The target was a response regulator receiver protein from Herpetosiphon, with the sequence: MSTIVAYVPDLMFGVRVRDVLQQLGYQALVADSLAAAQQALAPDLALLIVDLRGETTATSALVKAAKALDPNLPVLAFGSHVDVERQKAAREAGCDKVVANSKFSSDLPGLIATLVRQPSAS

The starting binder was a nanobody (VHH), numbered sequentially rather than by an antibody scheme: QVQLVESGGGLVQPGGSLRLSCAASGFTFSDYGMIWVRQAPGKGPEWIAYILKSGKTGRDDSTKGRFTISRDNAKNTLYLQMTSLKPEDTALYYCARYPTGKYPKQYRGPGTQVTVSS

Co-folded model of the target and the binder:
Amino acid sequence: MSTIVAYVPDLMFGVRVRDVLQQLGYQALVADSLAAAQQALAPDLALLIVDLRGETTATSALVKAAKALDPNLPVLAFGSHVDVERQKAAREAGCDKVVANSKFSSDLPGLIATLVRQPSAS
Amino acid sequence: QVQLVESGGGLVQPGGSLRLSCAASGFTFSDYGMIWVRQAPGKGPEWIAYILKSGKTGRDDSTKGRFTISRDNAKNTLYLQMTSLKPEDTALYYCARYPTGKYPKQYRGPGTQVTVSS
């Protein structure tokens, strides 16, 4: 089973994220706390999703922990497009893609398809 | 065996149109969401448009509404209608099948080359 872990502290938005991931055929572990997200980290995850609205130090630590566990785990982060320092910190922590909240909301199925590991052509 | 085979690419002049096809076999086509993705040399993959099994579609703003995804479940075929083609649309275009809980892998085809040049 391909599992996606998502840190989304907003409960209503987290339910929407879970529903989209399940419709796309993934096992969704959507955590509303950083502690729960960290507990769900594993080396065989398909993708980690991180809401950057939390504390920058804590969200950066989650990303760094995920990359230390599996350097090839793709990480998608989303947050306010005007918070340039937060987006920069996310990229420095190791996020593979950082998008604005509105683009995350509109484009999630497309973003996931390009970020998860593609089957090799063989 | 799951197979996705793209066709309809080629060399086209700027402003032209192409219709790409993705022929699917080895699975129940109507049970799966599908997506078109392109990749230009030296760039990462860029999603174009998806169509879910419910029929819901979405497309990336980068194509400015010039590309339309559709599917024909009776023919097991996914389509991408491209219009007003530009040199920056030059890329390898491939279709991919979203996973399901029973079949968790995302499958993609080998792609068809689209080259937009004078």

All structures and binding outcomes described here were computed, and none was checked by experiment.

The first candidate changed Q to Y at position 106, in the binder's CDR3, where the glutamine hydrogen-bonded to the backbone of target A113. Predicted affinity was lower than for the starting design, which remained the parent sequence. The variant could not be placed reliably on the target, perhaps because a rigid ring cannot reach the backbone as a flexible amide does.

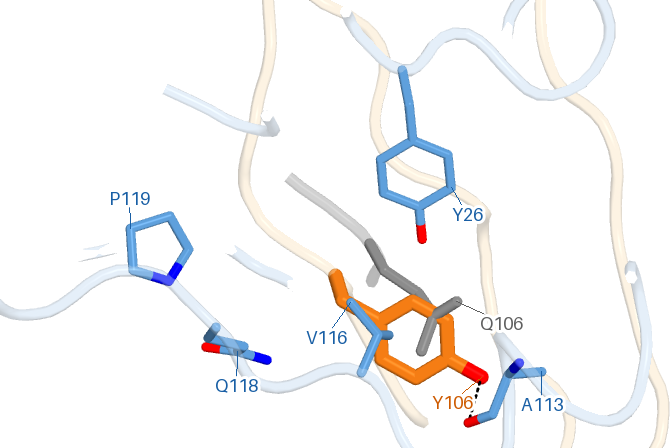
Q to Y at binder position 106, with the old side chain in gray, the new one in orange, and target Y26, A113, V116, Q118 and P119 in blue. Each close-up shows one of several predicted models, with close polar atoms joined by dashes; the discussion ignores those that don't recur across predictions.

In CDR2, L to M at position 52 replaced a leucine that only grazed target Q23 and L24. The substitution was expected to hurt binding. No dependable binding mode emerged, and leucine's faint contacts did little to explain the loss.

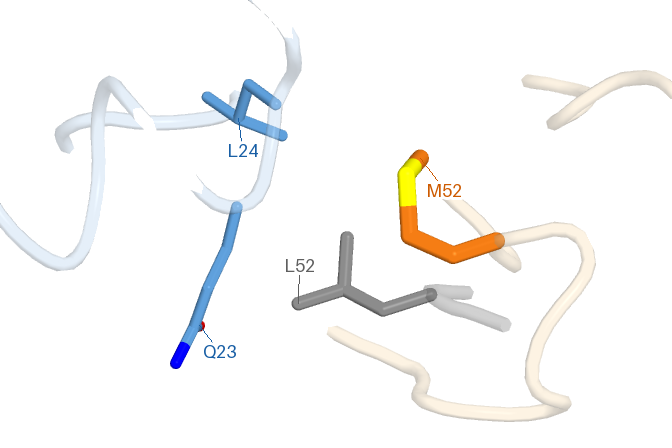
L to M at binder position 52, beside target Q23 and L24.

The next candidate carried Y to G at position 98. This CDR3 tyrosine lay against target L24, P109 and A113 and hydrogen-bonded to the backbone of P109. Predicted affinity fell, and the binder's placement became uncertain. Having no side chain, glycine presumably left this nonpolar patch uncovered.

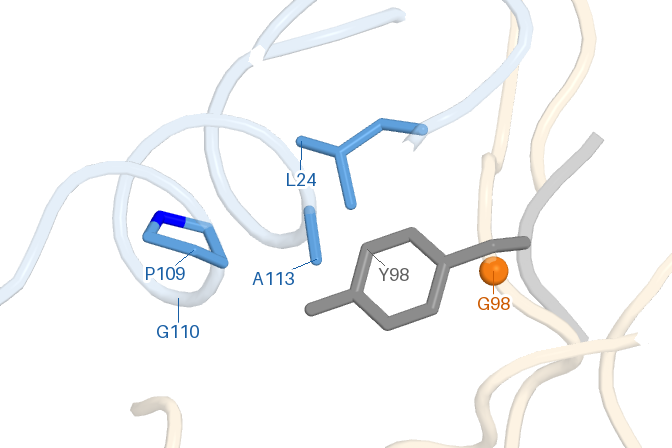
Y to G at binder position 98, overlaid on the parent pose with target L24, P109, G110 and A113.

Further along CDR3, Y to Q at position 107 replaced a tyrosine in marginal contact with target P119. Predicted affinity was much higher, and this candidate became the parent sequence. The glutamine made no persistent contact with the target, but the binder shifted. Its Y50 gained a hydrogen bond to the backbone of target S106, and its T100 bonded to target Y26 through both backbone and side chain. Meanwhile, binder V37 left target T114, and binder P104 lost its packing against target M1 and its backbone hydrogen bond to S2. The benefit probably came from this resettling of the interface.

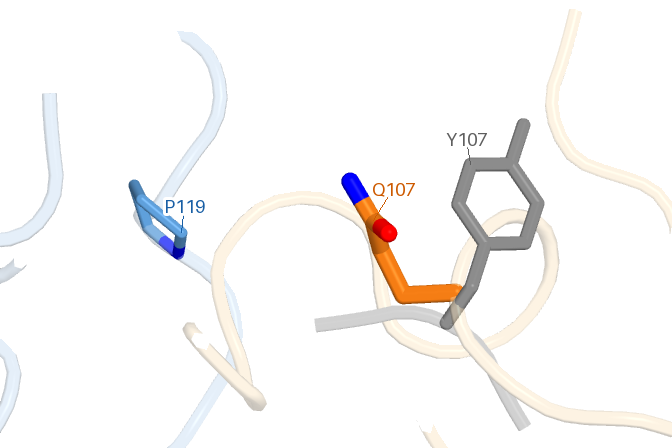
Y to Q at binder position 107, with target P119.

P to Y at position 104 altered a CDR3 proline that now had no stable partner on the target. This was expected to hurt binding severely. Although the tyrosine rested against target S2, that contact may have been poor compensation for losing proline's restraint on the loop.

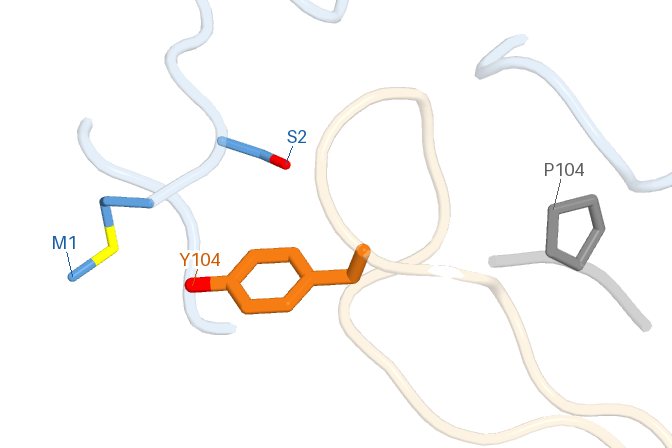
P to Y at binder position 104, with the parent binder overlaid on the new pose near target M1 and S2.

Another candidate introduced Y to E at position 50, in CDR2, where the tyrosine packed against target P109 and hydrogen-bonded to the backbone of target S106. Predicted affinity dropped sharply, with no well-defined complex. Glutamate likely suited the site poorly because it replaced a flat packing surface with a charge that is costly to bury.

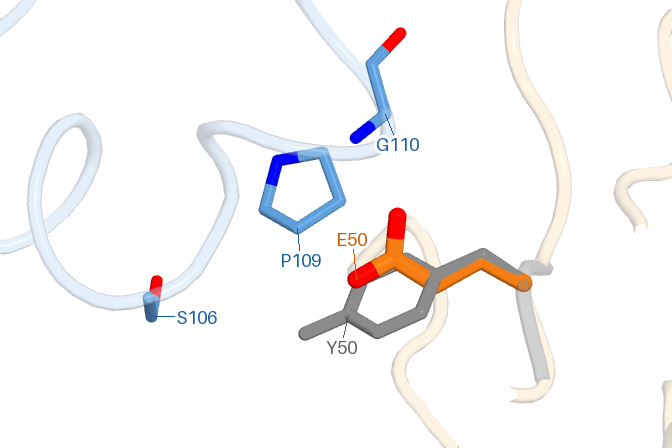
Y to E at binder position 50, overlaid on the parent pose with target S106, P109 and G110.

Y to G at position 98 was then tested in the parent sequence carrying Q107. The tyrosine still touched target L24, P109 and A113 and bonded to the P109 backbone. Here the predicted affinity was far lower. The binder again lacked a reliable orientation, suggesting that the shifted interface also depended on this side chain.

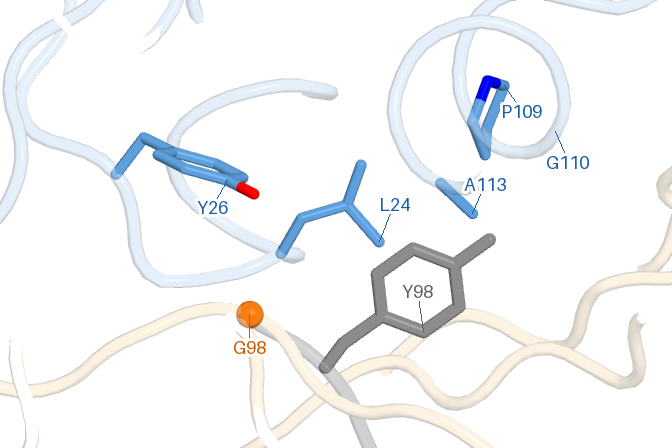
Y to G at binder position 98, with target L24, Y26, P109, G110 and A113.

Y to I at position 98 exchanged the same tyrosine, with the same contacts, for a branched aliphatic residue. A large loss of affinity was predicted, and the model settled on no clear arrangement. Hydrophobicity alone seemed insufficient, since isoleucine has neither the reach of the ring nor a hydroxyl to offer the target backbone.

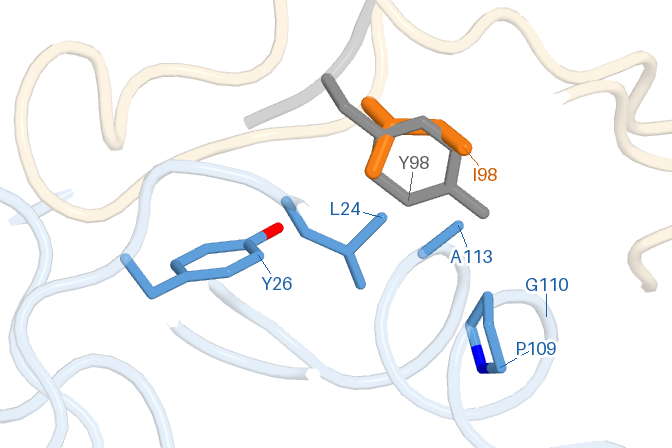
Y to I at binder position 98, overlaid on the parent pose with target L24, Y26, P109, G110 and A113.

L to F at position 52 put an aromatic ring where leucine lightly brushed target Q23 and L24. The substitution was expected to hurt considerably, and it yielded no trustworthy pose. Together with the methionine result, this suggested that leucine's compact, branched shape mattered more than its sparse contacts implied.

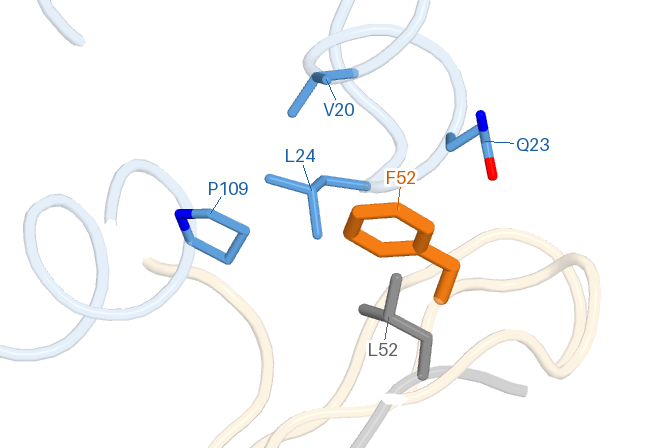
L to F at binder position 52, with target V20, Q23, L24 and P109.

With Y to P at position 50, the binder exchanged the tyrosine that met target P109 and the S106 backbone for a small cyclic residue. Predicted affinity was much lower, and the binding geometry was unresolved. Proline probably could not cover the same surface, and it may also have distorted the binder's strand.

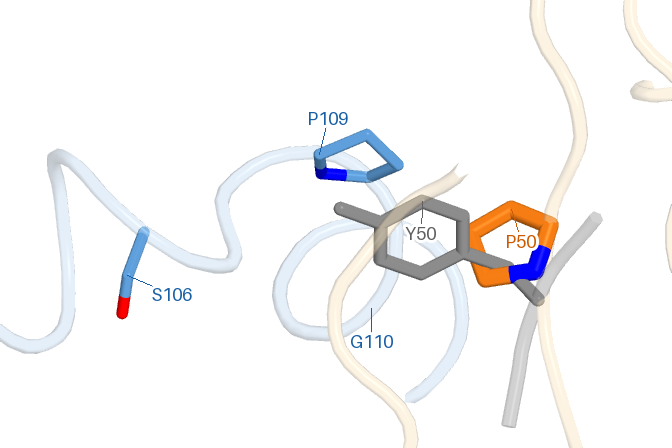
Y to P at binder position 50, near target S106, P109 and G110.

The following candidate had P to D at position 99, where the CDR3 proline sat against target G25 and Y26. It fell far below the parent sequence in predicted affinity. No new contacts could be assigned with confidence, but aspartate plausibly loosened the loop while bringing a charge to a closely packed spot.

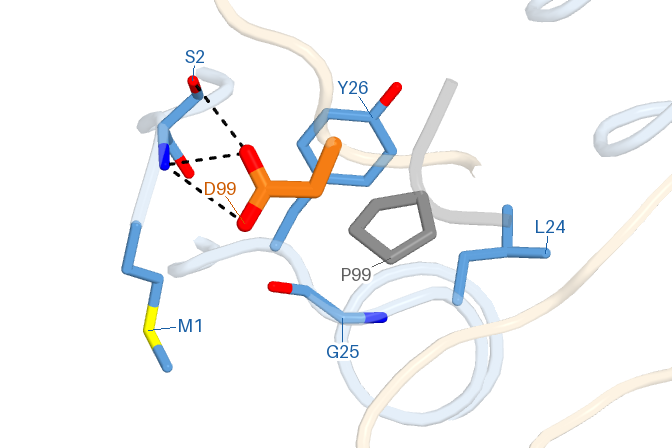
P to D at binder position 99, with target M1, S2, L24, G25 and Y26.

G to N at position 101 added a side chain to a CDR3 residue that skimmed target V116 and R117. This was expected to hurt binding greatly. The binder moved, leaving the asparagine in slight contact with target G25, and binder T100 lost its side-chain hydrogen bond to target Y26. Glycine may have permitted a loop shape that larger residues could not easily adopt.

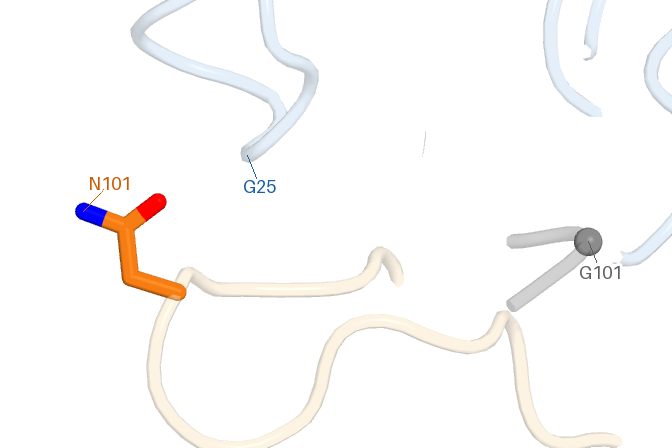
G to N at binder position 101, with the parent binder overlaid on the new pose near target G25.

P to K at position 99 placed a long, positively charged side chain where proline met target G25 and Y26. Predicted affinity declined steeply, and no convincing complex formed in the model. Since both charges fared badly, the loss of proline's shape was a likelier cause than the sign of the charge.

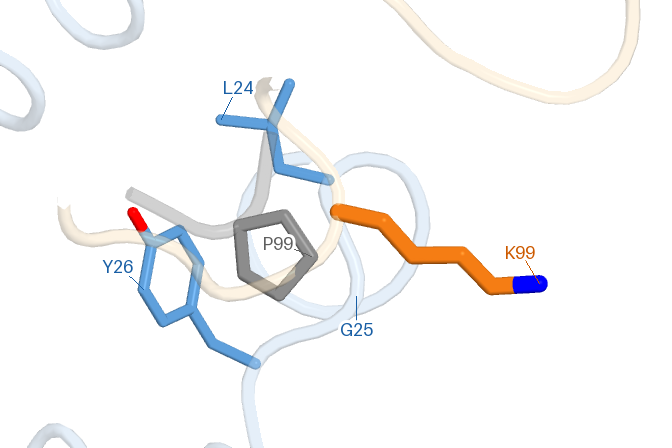
P to K at binder position 99, overlaid on the parent pose with target L24, G25 and Y26.

P to G at position 99 swapped that same ring, lying against target G25 and Y26, for the most flexible residue. The predicted affinity was much lower. In a shifted pose, the glycine backbone hydrogen-bonded to target S2 and Y26, binder G33 and K53 made backbone-to-backbone bonds with target L24 and Q23 respectively, and binder Y98 reached target Y26. However, the bonds from binder Y50 to target S106 and from binder T100 to target Y26 disappeared. The new contacts apparently could not make up for a loop held in place by proline.

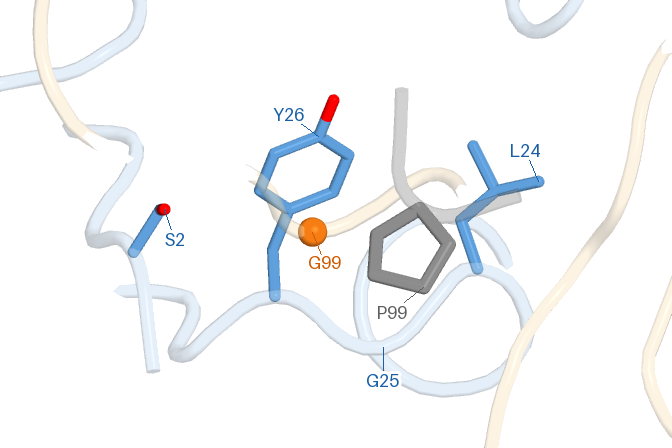
P to G at binder position 99, with target S2, L24, G25 and Y26.

A further candidate, G to F at position 101, installed a large ring where glycine had only glancing contact with target V116 and R117. It was expected to hurt substantially, and its position on the target was doubtful. As with asparagine, the result suggested a need for glycine's small size or backbone freedom.

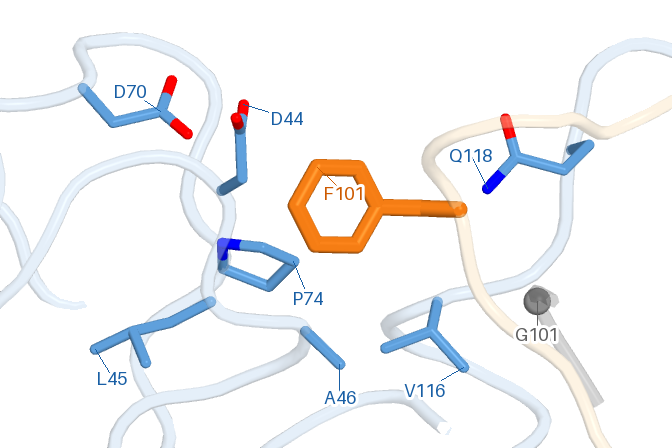
G to F at binder position 101, with target D44, L45, A46, D70, P74, V116 and Q118.

Y to F at position 50 removed the hydroxyl that bonded to the backbone of target S106 and kept the ring that lay on target P109. This substitution was expected to help, and it joined Q107 in the parent sequence. The phenylalanine still packed against P109, without the hydrogen bond. Set beside glutamate and proline, it pointed to the ring as the useful part of tyrosine. The hydroxyl's bond may not have repaid the cost of shedding its water.

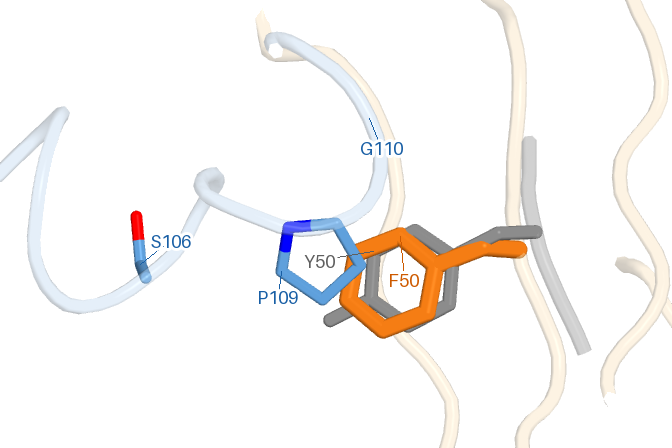
Y to F at binder position 50, beside target S106, P109 and G110.

Y to I at position 98 was repeated in this new parent sequence, where tyrosine retained its packing with target L24, P109 and A113 and its bond to the P109 backbone. Predicted affinity was again far lower, with no secure placement of the binder. Phenylalanine at binder position 50 appeared not to relieve the need for this tyrosine.

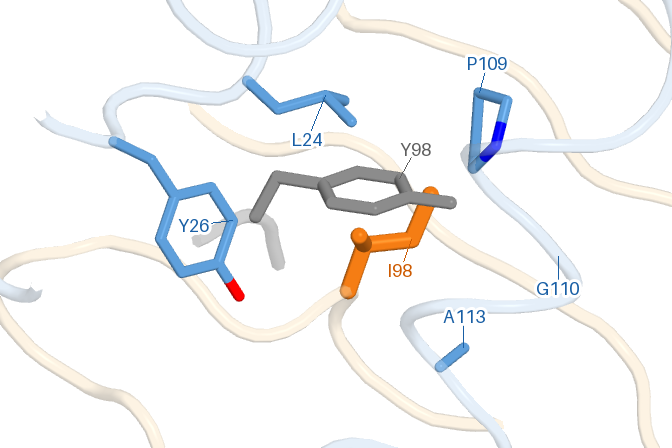
Y to I at binder position 98, with target L24, Y26, P109, G110 and A113.

T to I at position 100 changed a CDR3 threonine that touched target A113 and hydrogen-bonded to target Y26 through both backbone and side chain. Predicted affinity was higher, and the substitution was kept. Isoleucine preserved the backbone bond and the A113 contact and extended its packing to target V116. The added nonpolar contact probably outweighed the lost side-chain bond.

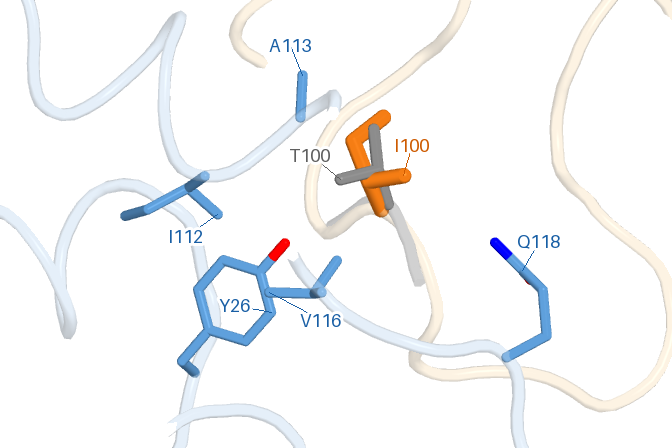
T to I at binder position 100, with target Y26, I112, A113, V116 and Q118.

The best design combined Y to Q at position 107, Y to F at position 50 and T to I at position 100. It had a confidently modeled interface and much higher predicted affinity than the start, and its sequence was: QVQLVESGGGLVQPGGSLRLSCAASGFTFSDYGMIWVRQAPGKGPEWIAFILKSGKTGRDDSTKGRFTISRDNAKNTLYLQMTSLKPEDTALYYCARYPIGKYPKQQRGPGTQVTVSS

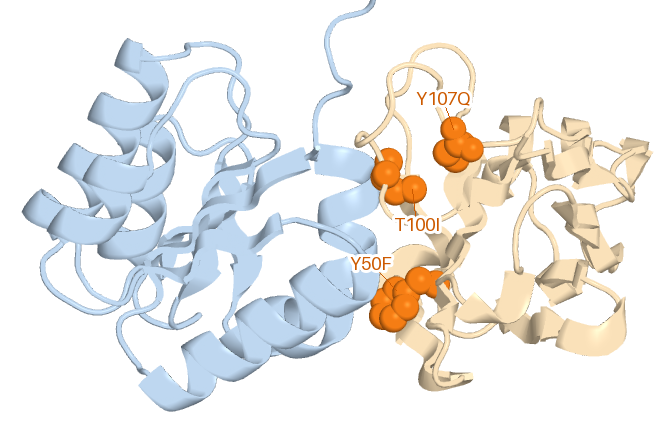
The final complex, with the target in pale blue, the binder in pale orange, and side chains that differ from the start as orange spheres.

Overall, the predictions favored a binder that covered the target's nonpolar surface around L24, P109, A113 and V116. Binder position 98 called for tyrosine, which both packed there and bonded to the target backbone. Phenylalanine at binder position 50 and leucine at 52 lay against target P109 in the final model, while proline at 99 met target G25 and Y26. Isoleucine at binder position 100 paired hydrophobic packing with a backbone bond to target Y26. The supporting contacts were never varied: binder I35 with target A113, binder W47 with target D107, G110 and T114, and binder K102 with target S2. Binder D60, also unchanged, formed a salt bridge with target K103 while lying near the like charge of target D107.

Elsewhere in CDR3, the predictions favored G101, P104, Q106 and Q107, possibly because they set the loop's shape and seating. They argued against losing the aromatic rings at binder positions 50 and 98, putting glutamate at 50 or either charge at 99, exchanging L52 for methionine or phenylalanine, enlarging G101, or replacing the loop's prolines. At binder positions 50 and 100, a well-fitting nonpolar side chain was preferred even at the price of a hydrogen bond.